Q: Which surface of the target does this nanobody cover? The target is a Velvet domain-containing protein from Mortierellaceae, possibly just one domain of it.

Target: MTFESVGGRIIISQAGGVTSPDSRITVRLVDMSRPEAGGITVSRQVILTGPRGRPFPIEFKILFDSQVYNPEKKYALSARIEEMTGDERLQYISAYHHPLPMNGRTLYGINILVQTIC

Starting nanobody: QVQLVESGGGLVQAGGSLRLSCTASGRTFRIYSNAWFRQAPGKEREFLATVYVISGNTYYMDSVKGRFTISRDKGKNTVYLQMDSLKPEDTAVYYCTATDVYTDDAGYWGQGTQVTVSS

This is the structural model for those sequences.
Amino acid sequence: MTFESVGGRIIISQAGGVTSPDSRITVRLVDMSRPEAGGITVSRQVILTGPRGRPFPIEFKILFDSQVYNPEKKYALSARIEEMTGDERLQYISAYHHPLPMNGRTLYGINILVQTIC
Amino acid sequence: QVQLVESGGGLVQAGGSLRLSCTASGRTFRIYSNAWFRQAPGKEREFLATVYVISGNTYYMDSVKGRFTISRDKGKNTVYLQMDSLKPEDTAVYYCTATDVYTDDAGYWGQGTQVTVSS
């Protein structure tokens, strides 16, 4: 197996935000070309925010198997942040799937803008 | 629960245009995205385009980019597919979909509307 990566930061539009404590951040690499309404997850990274939460920006690095990558497909990133306790509320979500110019090699410096759920 | 109903299909000559509509009924709380797919006789379903409700961003497959336009009506749970410069190979059953902000799952599918493009 040969792993490449897509890395960057999860950001919000307002300065100074902090996630809730004890939350799960999920970043997904999605194949947008597949015949599923929400796309097909190719790879994911889970980040735990811990007891104090995590201030934005939040760094991510999602690995993918370069043998699974298909240059004819369209890929994108999405992110969501959910509480792991209590009501397990969805707190943040990316406003859209962020398209990627993938070519089977590692990408850096990708920003994923997330928004609070009203 | 949630039902999606497509309309606007029919018979059209090559080079013509059609506008498909898709309206959600029942109780939908938070649509994340709407998309259009099509399925021609003997072929697999093909993804065409999506629109994201929060941002308004759109995304198109190369096969329809420049000819098809996806949009939503603010204030209604209605998504549209404007299809211009139609070709006989666009003949298919067209499906709309909706995904929920609270899930990553495939979401809801409509029953489909037939589009037939004559040469």
């Amino acid at each position: 197996m040969t792993f490449e990566s897509v890395g960057g930061r999860i950001i919000i539009s307002q300065a100074g935000g902090v996630t809730s404590p004890d939350s799960r951040i999920t970043v997904r690499l999605v194949d947008m070309s597949r015949p599923e309404a929400g796309g097909i997850t190719v790879s994911r990274q889970v980040i735990l925010t811990g007891p104090r939460g995590r201030p934005f920006p939040i760094e991510f690095k999602i690995l993918f198997d370069s043998q699974v990558y298909n240059p004819e497909k369209k890929y994108a990133l999405s992110a969501r942040i959910e509480e792991m306790t209590g009501d397990e509320r969805l707190q943040y979500i990316s406003a859209y799937h962020h398209p990627l110019p993938m070519n089977g090699r590692t990408l850096y410096g990708i920003n994923i803008l997330v928004q609070t759920i009203c | 629960q949630v039902q999606l109903v497509e309309s606007g299909g029919g018979l059209v000559q090559a080079g013509g245009s059609l506008r498909l509509s898709c309206t959600a009924s029942g109780r939908t709380f938070r649509i994340y995205s709407n998309a259009w797919f099509r399925q021609a006789p003997g072929k697999e379903r093909e993804f065409l385009a999506t629109v994201y409700v929060i941002s308004g961003n759109t995304y198109y497959m190369d096969s329809v980019k420049g000819r098809f336009t996806i949009s939503r009506d603010k204030g209604k749970n209605t998504v549209y597919l404007q299809m211009d410069s139609l070709k006989p190979e666009d003949t298919a059953v067209y499906y709309c979909t909706a995904t929920d902000v609270y899930t990553d799952d495939a979401g809801y599918w409509g029953q489909g509307t037939q589009v037939t493009v004559s040469s």

A: Numbering sequentially along each chain, it covers the target's stretch from Leu90 to His97, a short helix around Ala37, and strands bearing Arg28 and Arg80. All structures and binding effects here are computed, not measured.

Q: What does I54R+Y102K do? The binder's Ile54, in CDR2, touches target Ala95, and Tyr102, in CDR3, touches target Leu90.

A: Computed binding goes down sharply, and no reliable complex emerges. Both substitutions put positive charge against nonpolar partners, a likely mismatch.

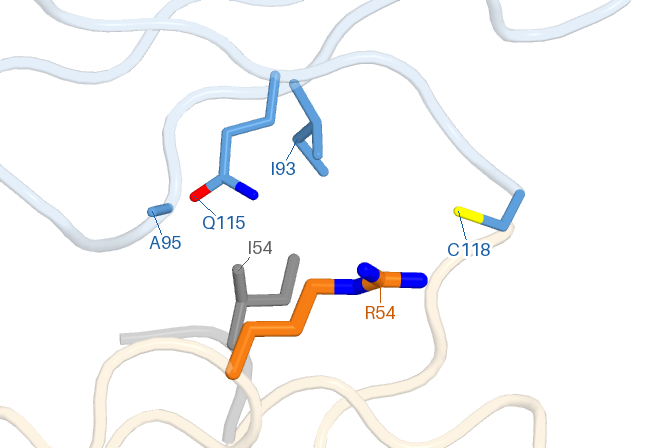
I54R overlaid on the earlier pose near Ala95 and Ile93, with the old side chain gray, the new one orange and target residues blue. Each close-up shows one of several predicted models, with close polar atoms joined by dashes; the text goes by what most predictions agree on, which may be fewer bonds.

Q: And R30M+Y32H, in CDR1? Arg30 grazes target Ile117, while Tyr32 lies against target Ile93 and Ala95 and hydrogen-bonds to the Ser94 backbone.

A: The predicted effect is strongly negative, leaving the placement uncertain. Tyr32 seems the greater loss, since histidine is shorter and may not reach that backbone.

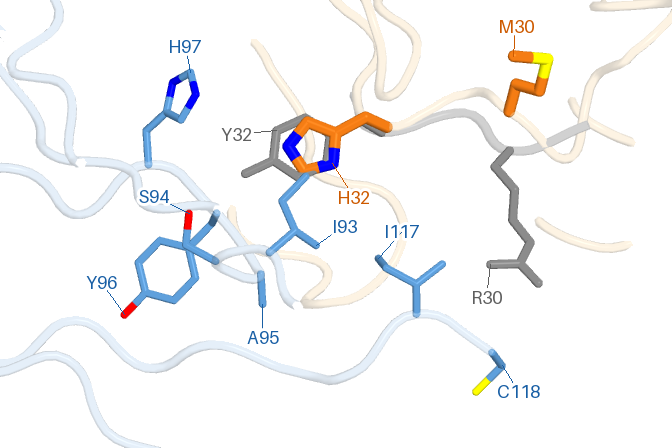
R30M+Y32H overlaid on the earlier pose near target Ile93, Ser94, Ala95 and Ile117.

Q: What about Y52R+N57V, in CDR2? Both old residues touch target Tyr96, and Tyr52 also contacts and hydrogen-bonds to His97.

A: Predicted affinity decreases greatly, with no dependable binding mode. A flexible arginine probably cannot replace a flat ring against those aromatic residues, though valine may contribute.

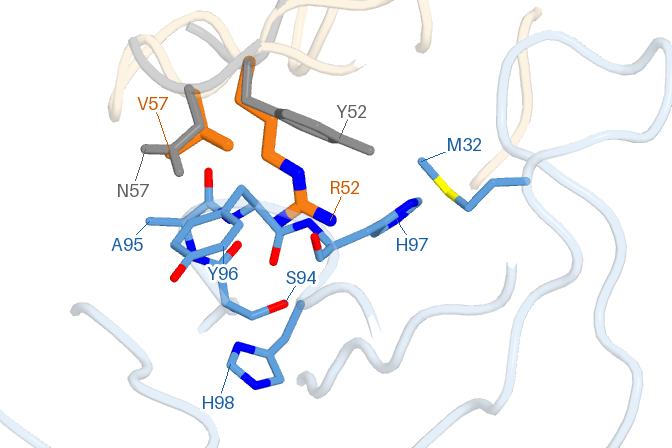
Y52R+N57V overlaid on the earlier pose near target Tyr96 and His97.

Q: S55G+N57T+T103S? Ser55 meets target Ala95, Asn57 meets Tyr96, and Thr103 brushes Arg80.

A: This design is predicted to bind far worse and cannot be placed reliably. Glycine may loosen CDR2, or branched threonine may fit poorly; the contacts don't settle it.

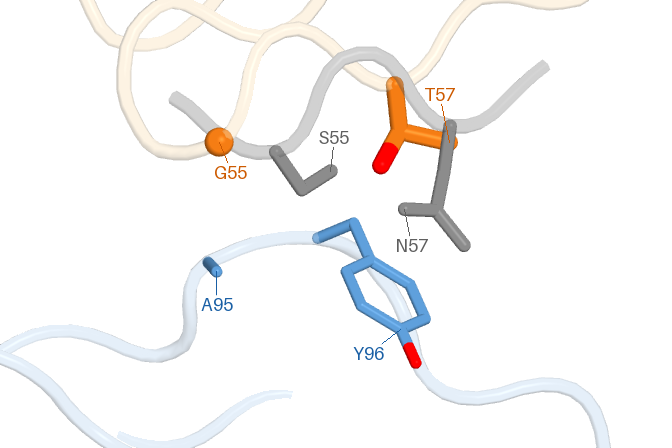
S55G+N57T beside target Ala95 and Tyr96.

Q: How does V101M+G107A fare? Val101 hydrogen-bonds through its backbone to target Arg80, and Gly107 has no lasting contact.

A: Computed binding goes up, making this the best design so far. Met101 reaches target Leu90 and Ile93, and Ala107 touches Ala37. Binder Tyr32 also gains contact with His97, and binder Asp105 a salt bridge to Arg28. Methionine's flexible, nonpolar chain plausibly suits that hydrophobic patch, although neither substitution is isolated.

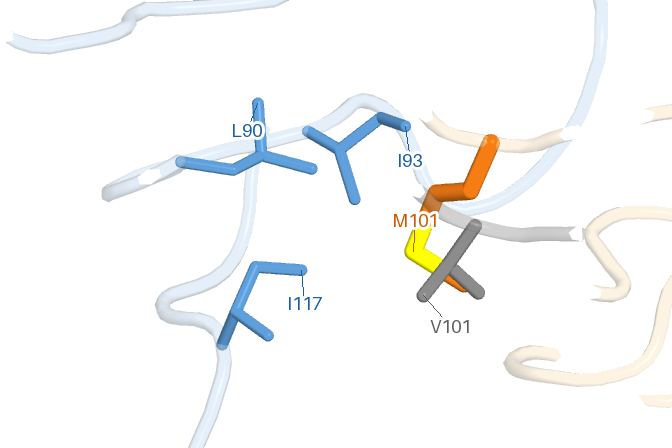
V101M beside target Leu90, Ile93 and Ile117.

Q: On that background, what about T50M+Y102Q? Thr50 has no regular partner, and Tyr102 rests on target Leu90.

A: The pair is predicted to weaken binding. Gln102 hydrogen-bonds to the target's Glu88 backbone and, through its own backbone, to Arg80. Met50 finds no partner, while binder Phe37, Ser55 and Tyr59 lose contacts. Its bulk may disturb the surrounding binding face.

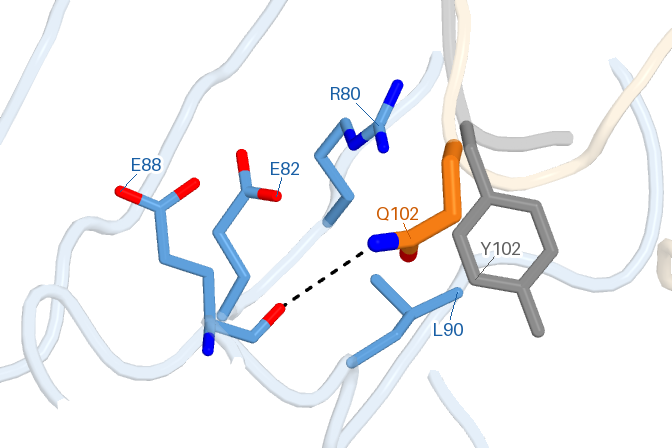
Y102Q among target Arg80, Glu82, Glu88 and Leu90.

Q: Y52W+D104W? Tyr52 engages target Tyr96 and His97, and Asp104 forms salt bridges with target Arg28 and Arg80.

A: The predicted effect is negative. Trp52 adds contact with target Met32 but lacks the His97 hydrogen bond. Trp104 lies against Arg28, Ser78, Ala79 and Arg80 without pairing with either charge. Extra surface apparently fails to repay the lost polar interactions.

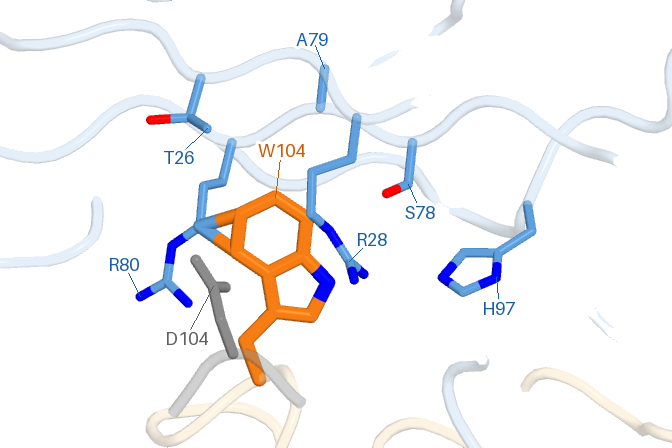
D104W near target Arg28, Ser78, Ala79 and Arg80, with the old binder overlaid on the new pose.

Q: What happens with M101W+D105T? Met101 touches target Leu90 and Ile93; Asp105 pairs with Arg28 and hydrogen-bonds to Thr41.

A: Computed binding goes down steeply, and no credible arrangement appears. Tryptophan may be too bulky for the patch, and threonine cannot keep the salt bridge.

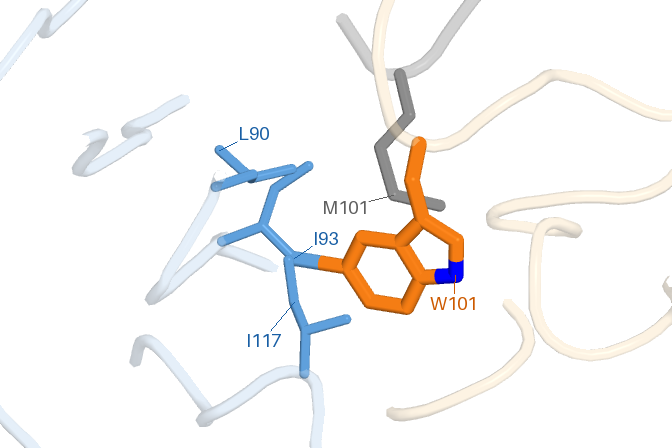
M101W beside target Leu90, Ile93 and Ile117.

Q: Take Y32E+I54F+D105K. Tyr32 now spans target Ile93 and Ala95 to His97, hydrogen-bonding to the Ser94 and Tyr96 backbones. Ile54 touches Ala95, and Asp105 engages Arg28 and Thr41.

A: It is predicted to bind much worse, with its position unresolved. Glutamate removes a well-connected ring and lysine brings like charge toward Arg28; either could be enough.

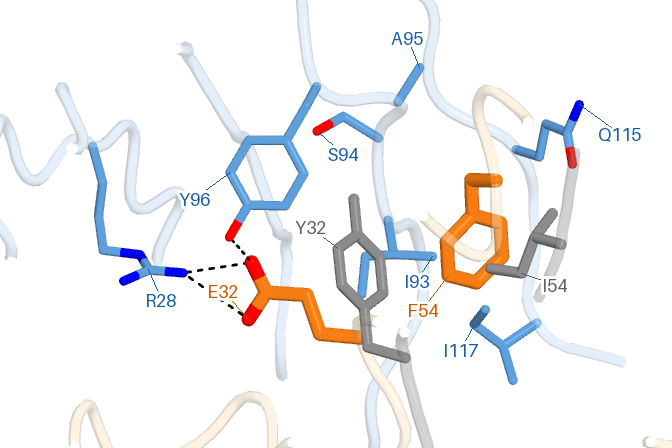
Y32E+I54F near target Ile93, Ser94, Ala95 and Tyr96.

Q: And Y52S+I54L? These replace the ring against target Tyr96 and His97 and the isoleucine against Ala95.

A: Predicted affinity decreases sharply, without a trustworthy complex. Leucine is a conservative change, so the gap left by little serine is the likelier cause.

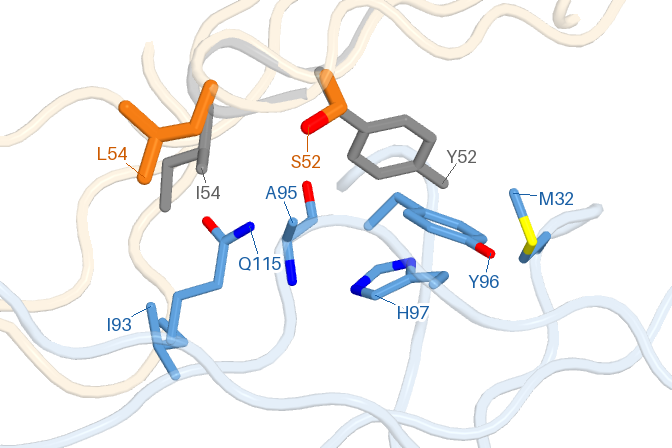
Y52S+I54L overlaid on the earlier pose near target Ala95, Tyr96 and His97.

Q: What of Y52V+N57V? Both old residues contact target Tyr96, with Tyr52 also bonding to His97.

A: The predicted effect is heavily negative, and the docking is uncertain. Valines offer nonpolar surface, but probably lack the reach and hydrogen bonding this site uses.

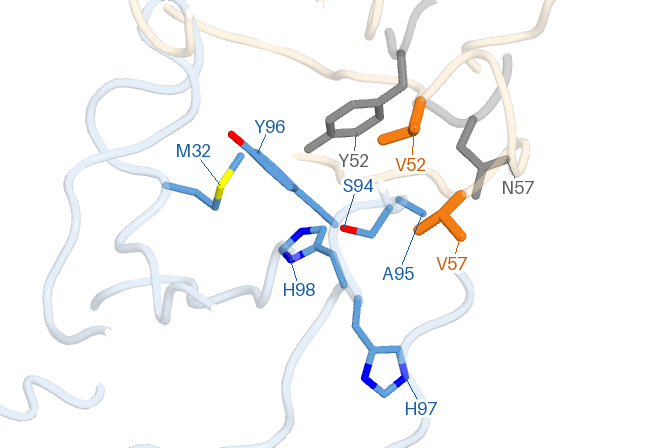
Y52V+N57V beside target Tyr96 and His97.

Q: Y32Q+Y59L? Tyr32 lies along the target's Ile93 to His97 stretch, and Tyr59 touches target Met32 and Lys74.

A: This is predicted to weaken binding greatly, leaving no convincing fit. Glutamine can hydrogen-bond but lacks a broad ring, and leucine may fall short of Tyr59's partners.

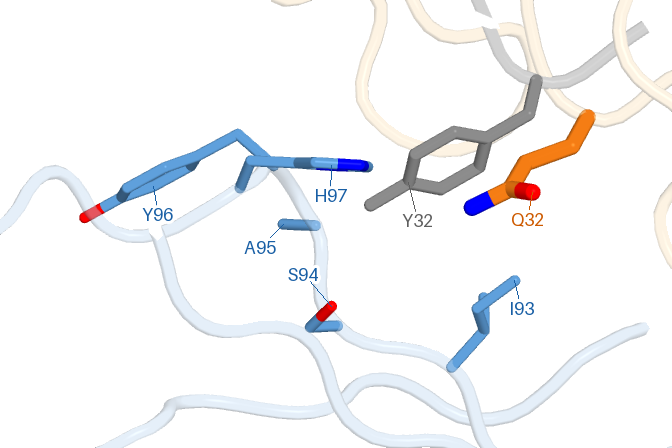
Y32Q beside target residues Ile93 to His97.

Q: How about Y32W+Y52H+A107R? The tyrosines share target Tyr96 and His97, and Ala107 touches Ala37.

A: Computed binding goes down a long way, with no reliable placement. Both new rings differ in shape and lack a hydroxyl, so aromatic character alone may not suffice. Arginine could also crowd the target's helix.

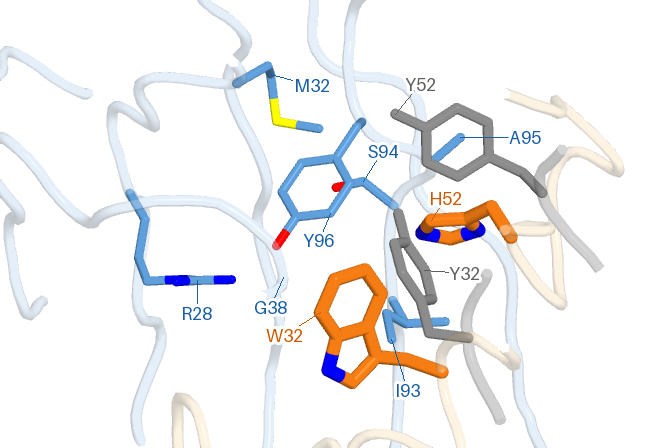
Y32W+Y52H near target Met32, Ile93, Ser94, Ala95 and Tyr96.

Q: What does Y52F+D105N do? Tyr52 hydrogen-bonds to target His97, and Asp105 engages Arg28 and Thr41.

A: The design is predicted to bind far worse, and its orientation is unclear. Shapes hardly change, which points to the missing hydroxyl, the missing charge, or both.

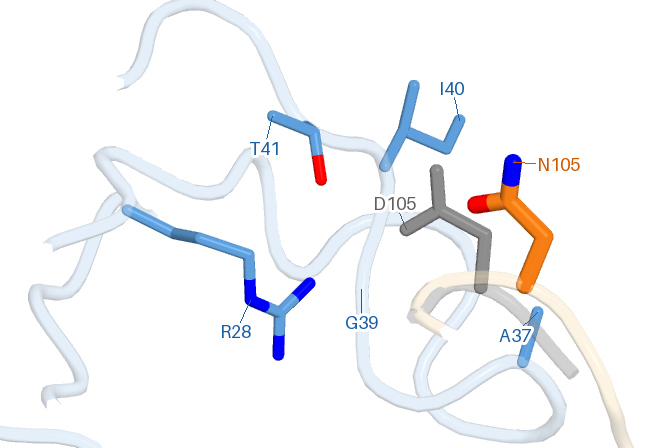
D105N near target Arg28, Ile40 and Thr41.

Q: And N57W+Y59Q+Y102V? Asn57 touches target Tyr96, Tyr59 touches Met32 and Lys74, and Tyr102 touches Leu90.

A: Predicted affinity decreases. Trp57 keeps contact with Tyr96, but Gln59 has no consistent partner and Val102 only skims Arg80. Binder Tyr32 and Ile54 also leave target Ala95. Thinner coverage probably explains the decline.

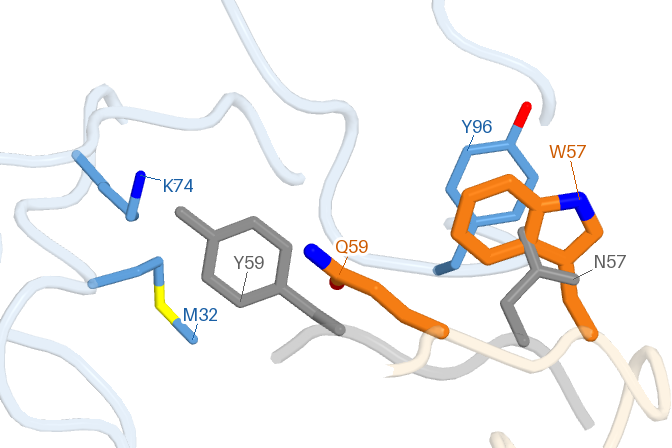
N57W+Y59Q beside target Met32, Lys74 and Tyr96.

Q: What about Y102Q+A106S+A107G? Tyr102 rests on target Leu90, Ala106 has no lasting contact, and Ala107 touches Ala37.

A: The predicted effect is positive, and this becomes the best design so far. Gln102 again hydrogen-bonds to Arg80 and the Glu88 backbone. Ser106 and Gly107 graze Ala37, which binder Trp109 now touches, although binder Asp105 loses its salt bridge and Tyr32 some contacts. Glutamine may suit this polar edge, but it also appears in the unfavorable T50M+Y102Q, so the accompanying substitutions evidently matter.

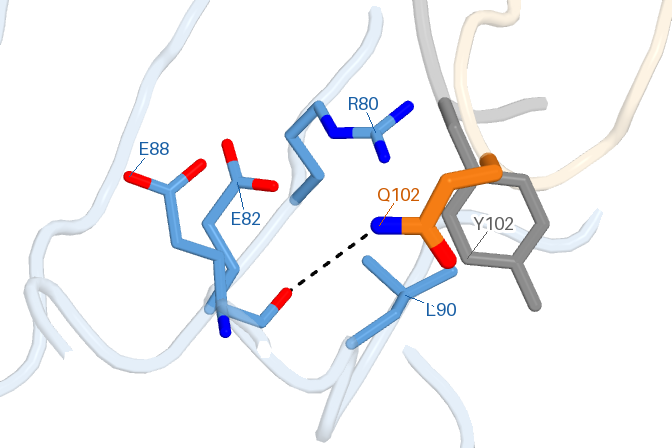
Y102Q among target Arg80, Glu82, Glu88 and Leu90.

Q: From there, N57R+T103Q? Asn57 touches target Tyr96, and Thr103 brushes Arg80.

A: Predicted affinity increases, so both carry forward into the best design so far. Arg57 lies against Tyr96 and hydrogen-bonds to it, while Gln103 has no regular partner. Binder Tyr32 regains Ala95 and its bond to the Tyr96 backbone, though a few contacts elsewhere lapse. Arginine's reach and flat, hydrogen-bonding tip are the likelier help, but that is an inference.

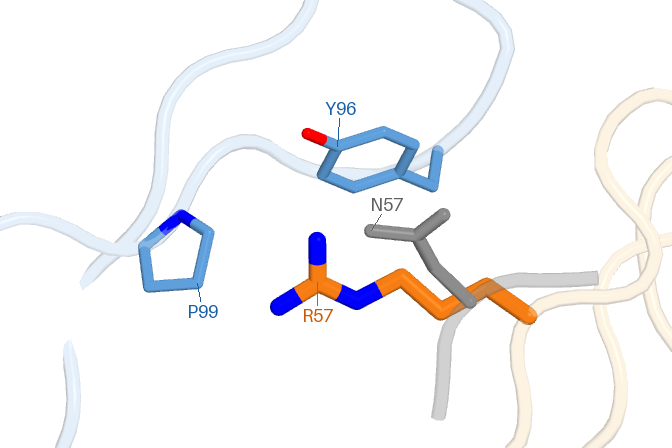
N57R beside target Tyr96 and Pro99.

Q: What happens with R57F+D105I? Arg57 bonds to target Tyr96. Asp105 now pairs with Arg28 again, touches Ile40, and hydrogen-bonds to Thr41's side chain and backbone.

A: Computed binding goes down sharply, and no dependable complex remains. Neither nonpolar side chain can supply those polar bonds, which likely explains the loss.

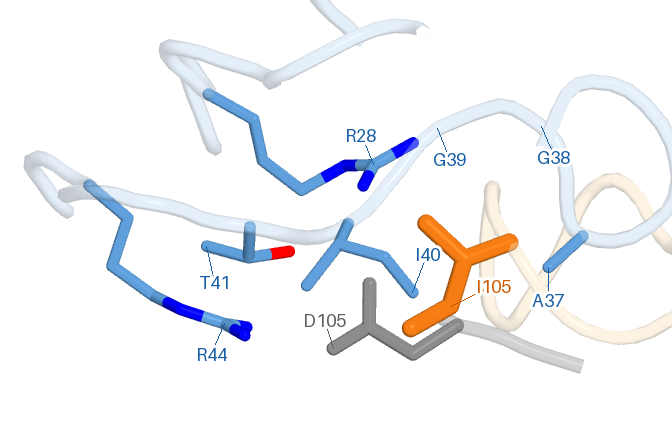
D105I overlaid on the earlier pose near target Arg28, Ile40 and Thr41.

Q: And Y59N+M101I+D105E? Tyr59 hydrogen-bonds to target Lys74, Met101 touches Leu90 and Ile93, and Asp105 engages Arg28, Ile40 and Thr41.

A: Together they are predicted to weaken binding greatly. Asn59 merely grazes His97 and Pro99, and Ile101 keeps only Ile93. Glu105 pairs with Arg28 and Arg44 and bonds to Thr41, but loses Ile40 and the backbone bond. Binder Tyr32 also sheds contacts. Keeping the charge apparently cannot offset a poorer fit.

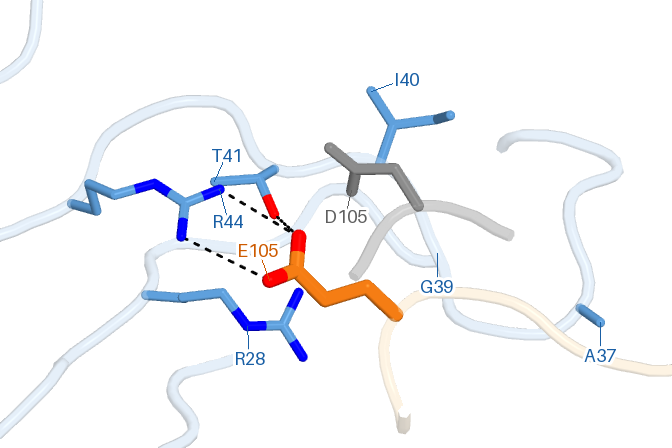
D105E near target Arg28, Ile40, Thr41 and Arg44.

Q: Which design is best overall?

A: The one carrying N57R+V101M+Y102Q+T103Q+A106S, with position 107 back to glycine. It is predicted to bind far better than the start, with a confidently modelled interface.

Final nanobody: QVQLVESGGGLVQAGGSLRLSCTASGRTFRIYSNAWFRQAPGKEREFLATVYVISGRTYYMDSVKGRFTISRDKGKNTVYLQMDSLKPEDTAVYYCTATDMQQDDSGYWGQGTQVTVSS

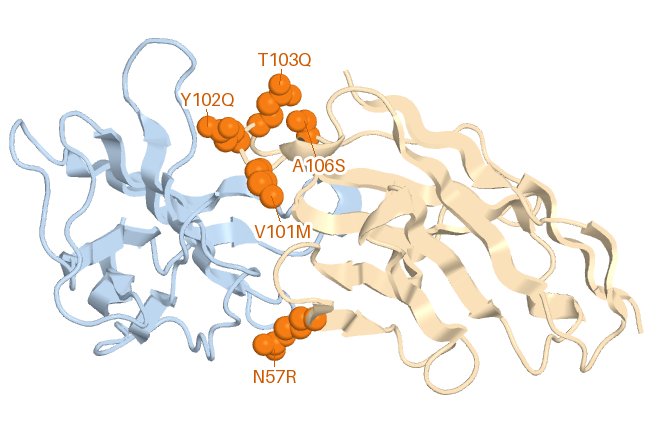
The final complex, with the target pale blue, the binder pale orange and side chains differing from the start as orange spheres.

Q: What does this target want from a binder?

A: The predictions favor tyrosines at binder positions 32 and 52, combining ring contact and hydrogen bonds along the target's Ile93 to His97 stretch. Beside them, Ile54 and Ser55 cover Ala95, Arg57 bonds to Tyr96, and Tyr59 reaches Lys74. In CDR3, they favor flexible, nonpolar Met101 against Leu90 and Ile93, polar Gln102 toward Glu82 and Glu88, and aspartates at 104 and 105 facing the target's Arg28, Arg44, Arg80 and Thr41.

They disfavor replacing the tyrosines at 32, 52 or 59, even with other rings, removing either aspartate, or putting a branched or very bulky side chain in place of Met101. Because substitutions always come in groups here, these preferences are firmer as a pattern than for any single position.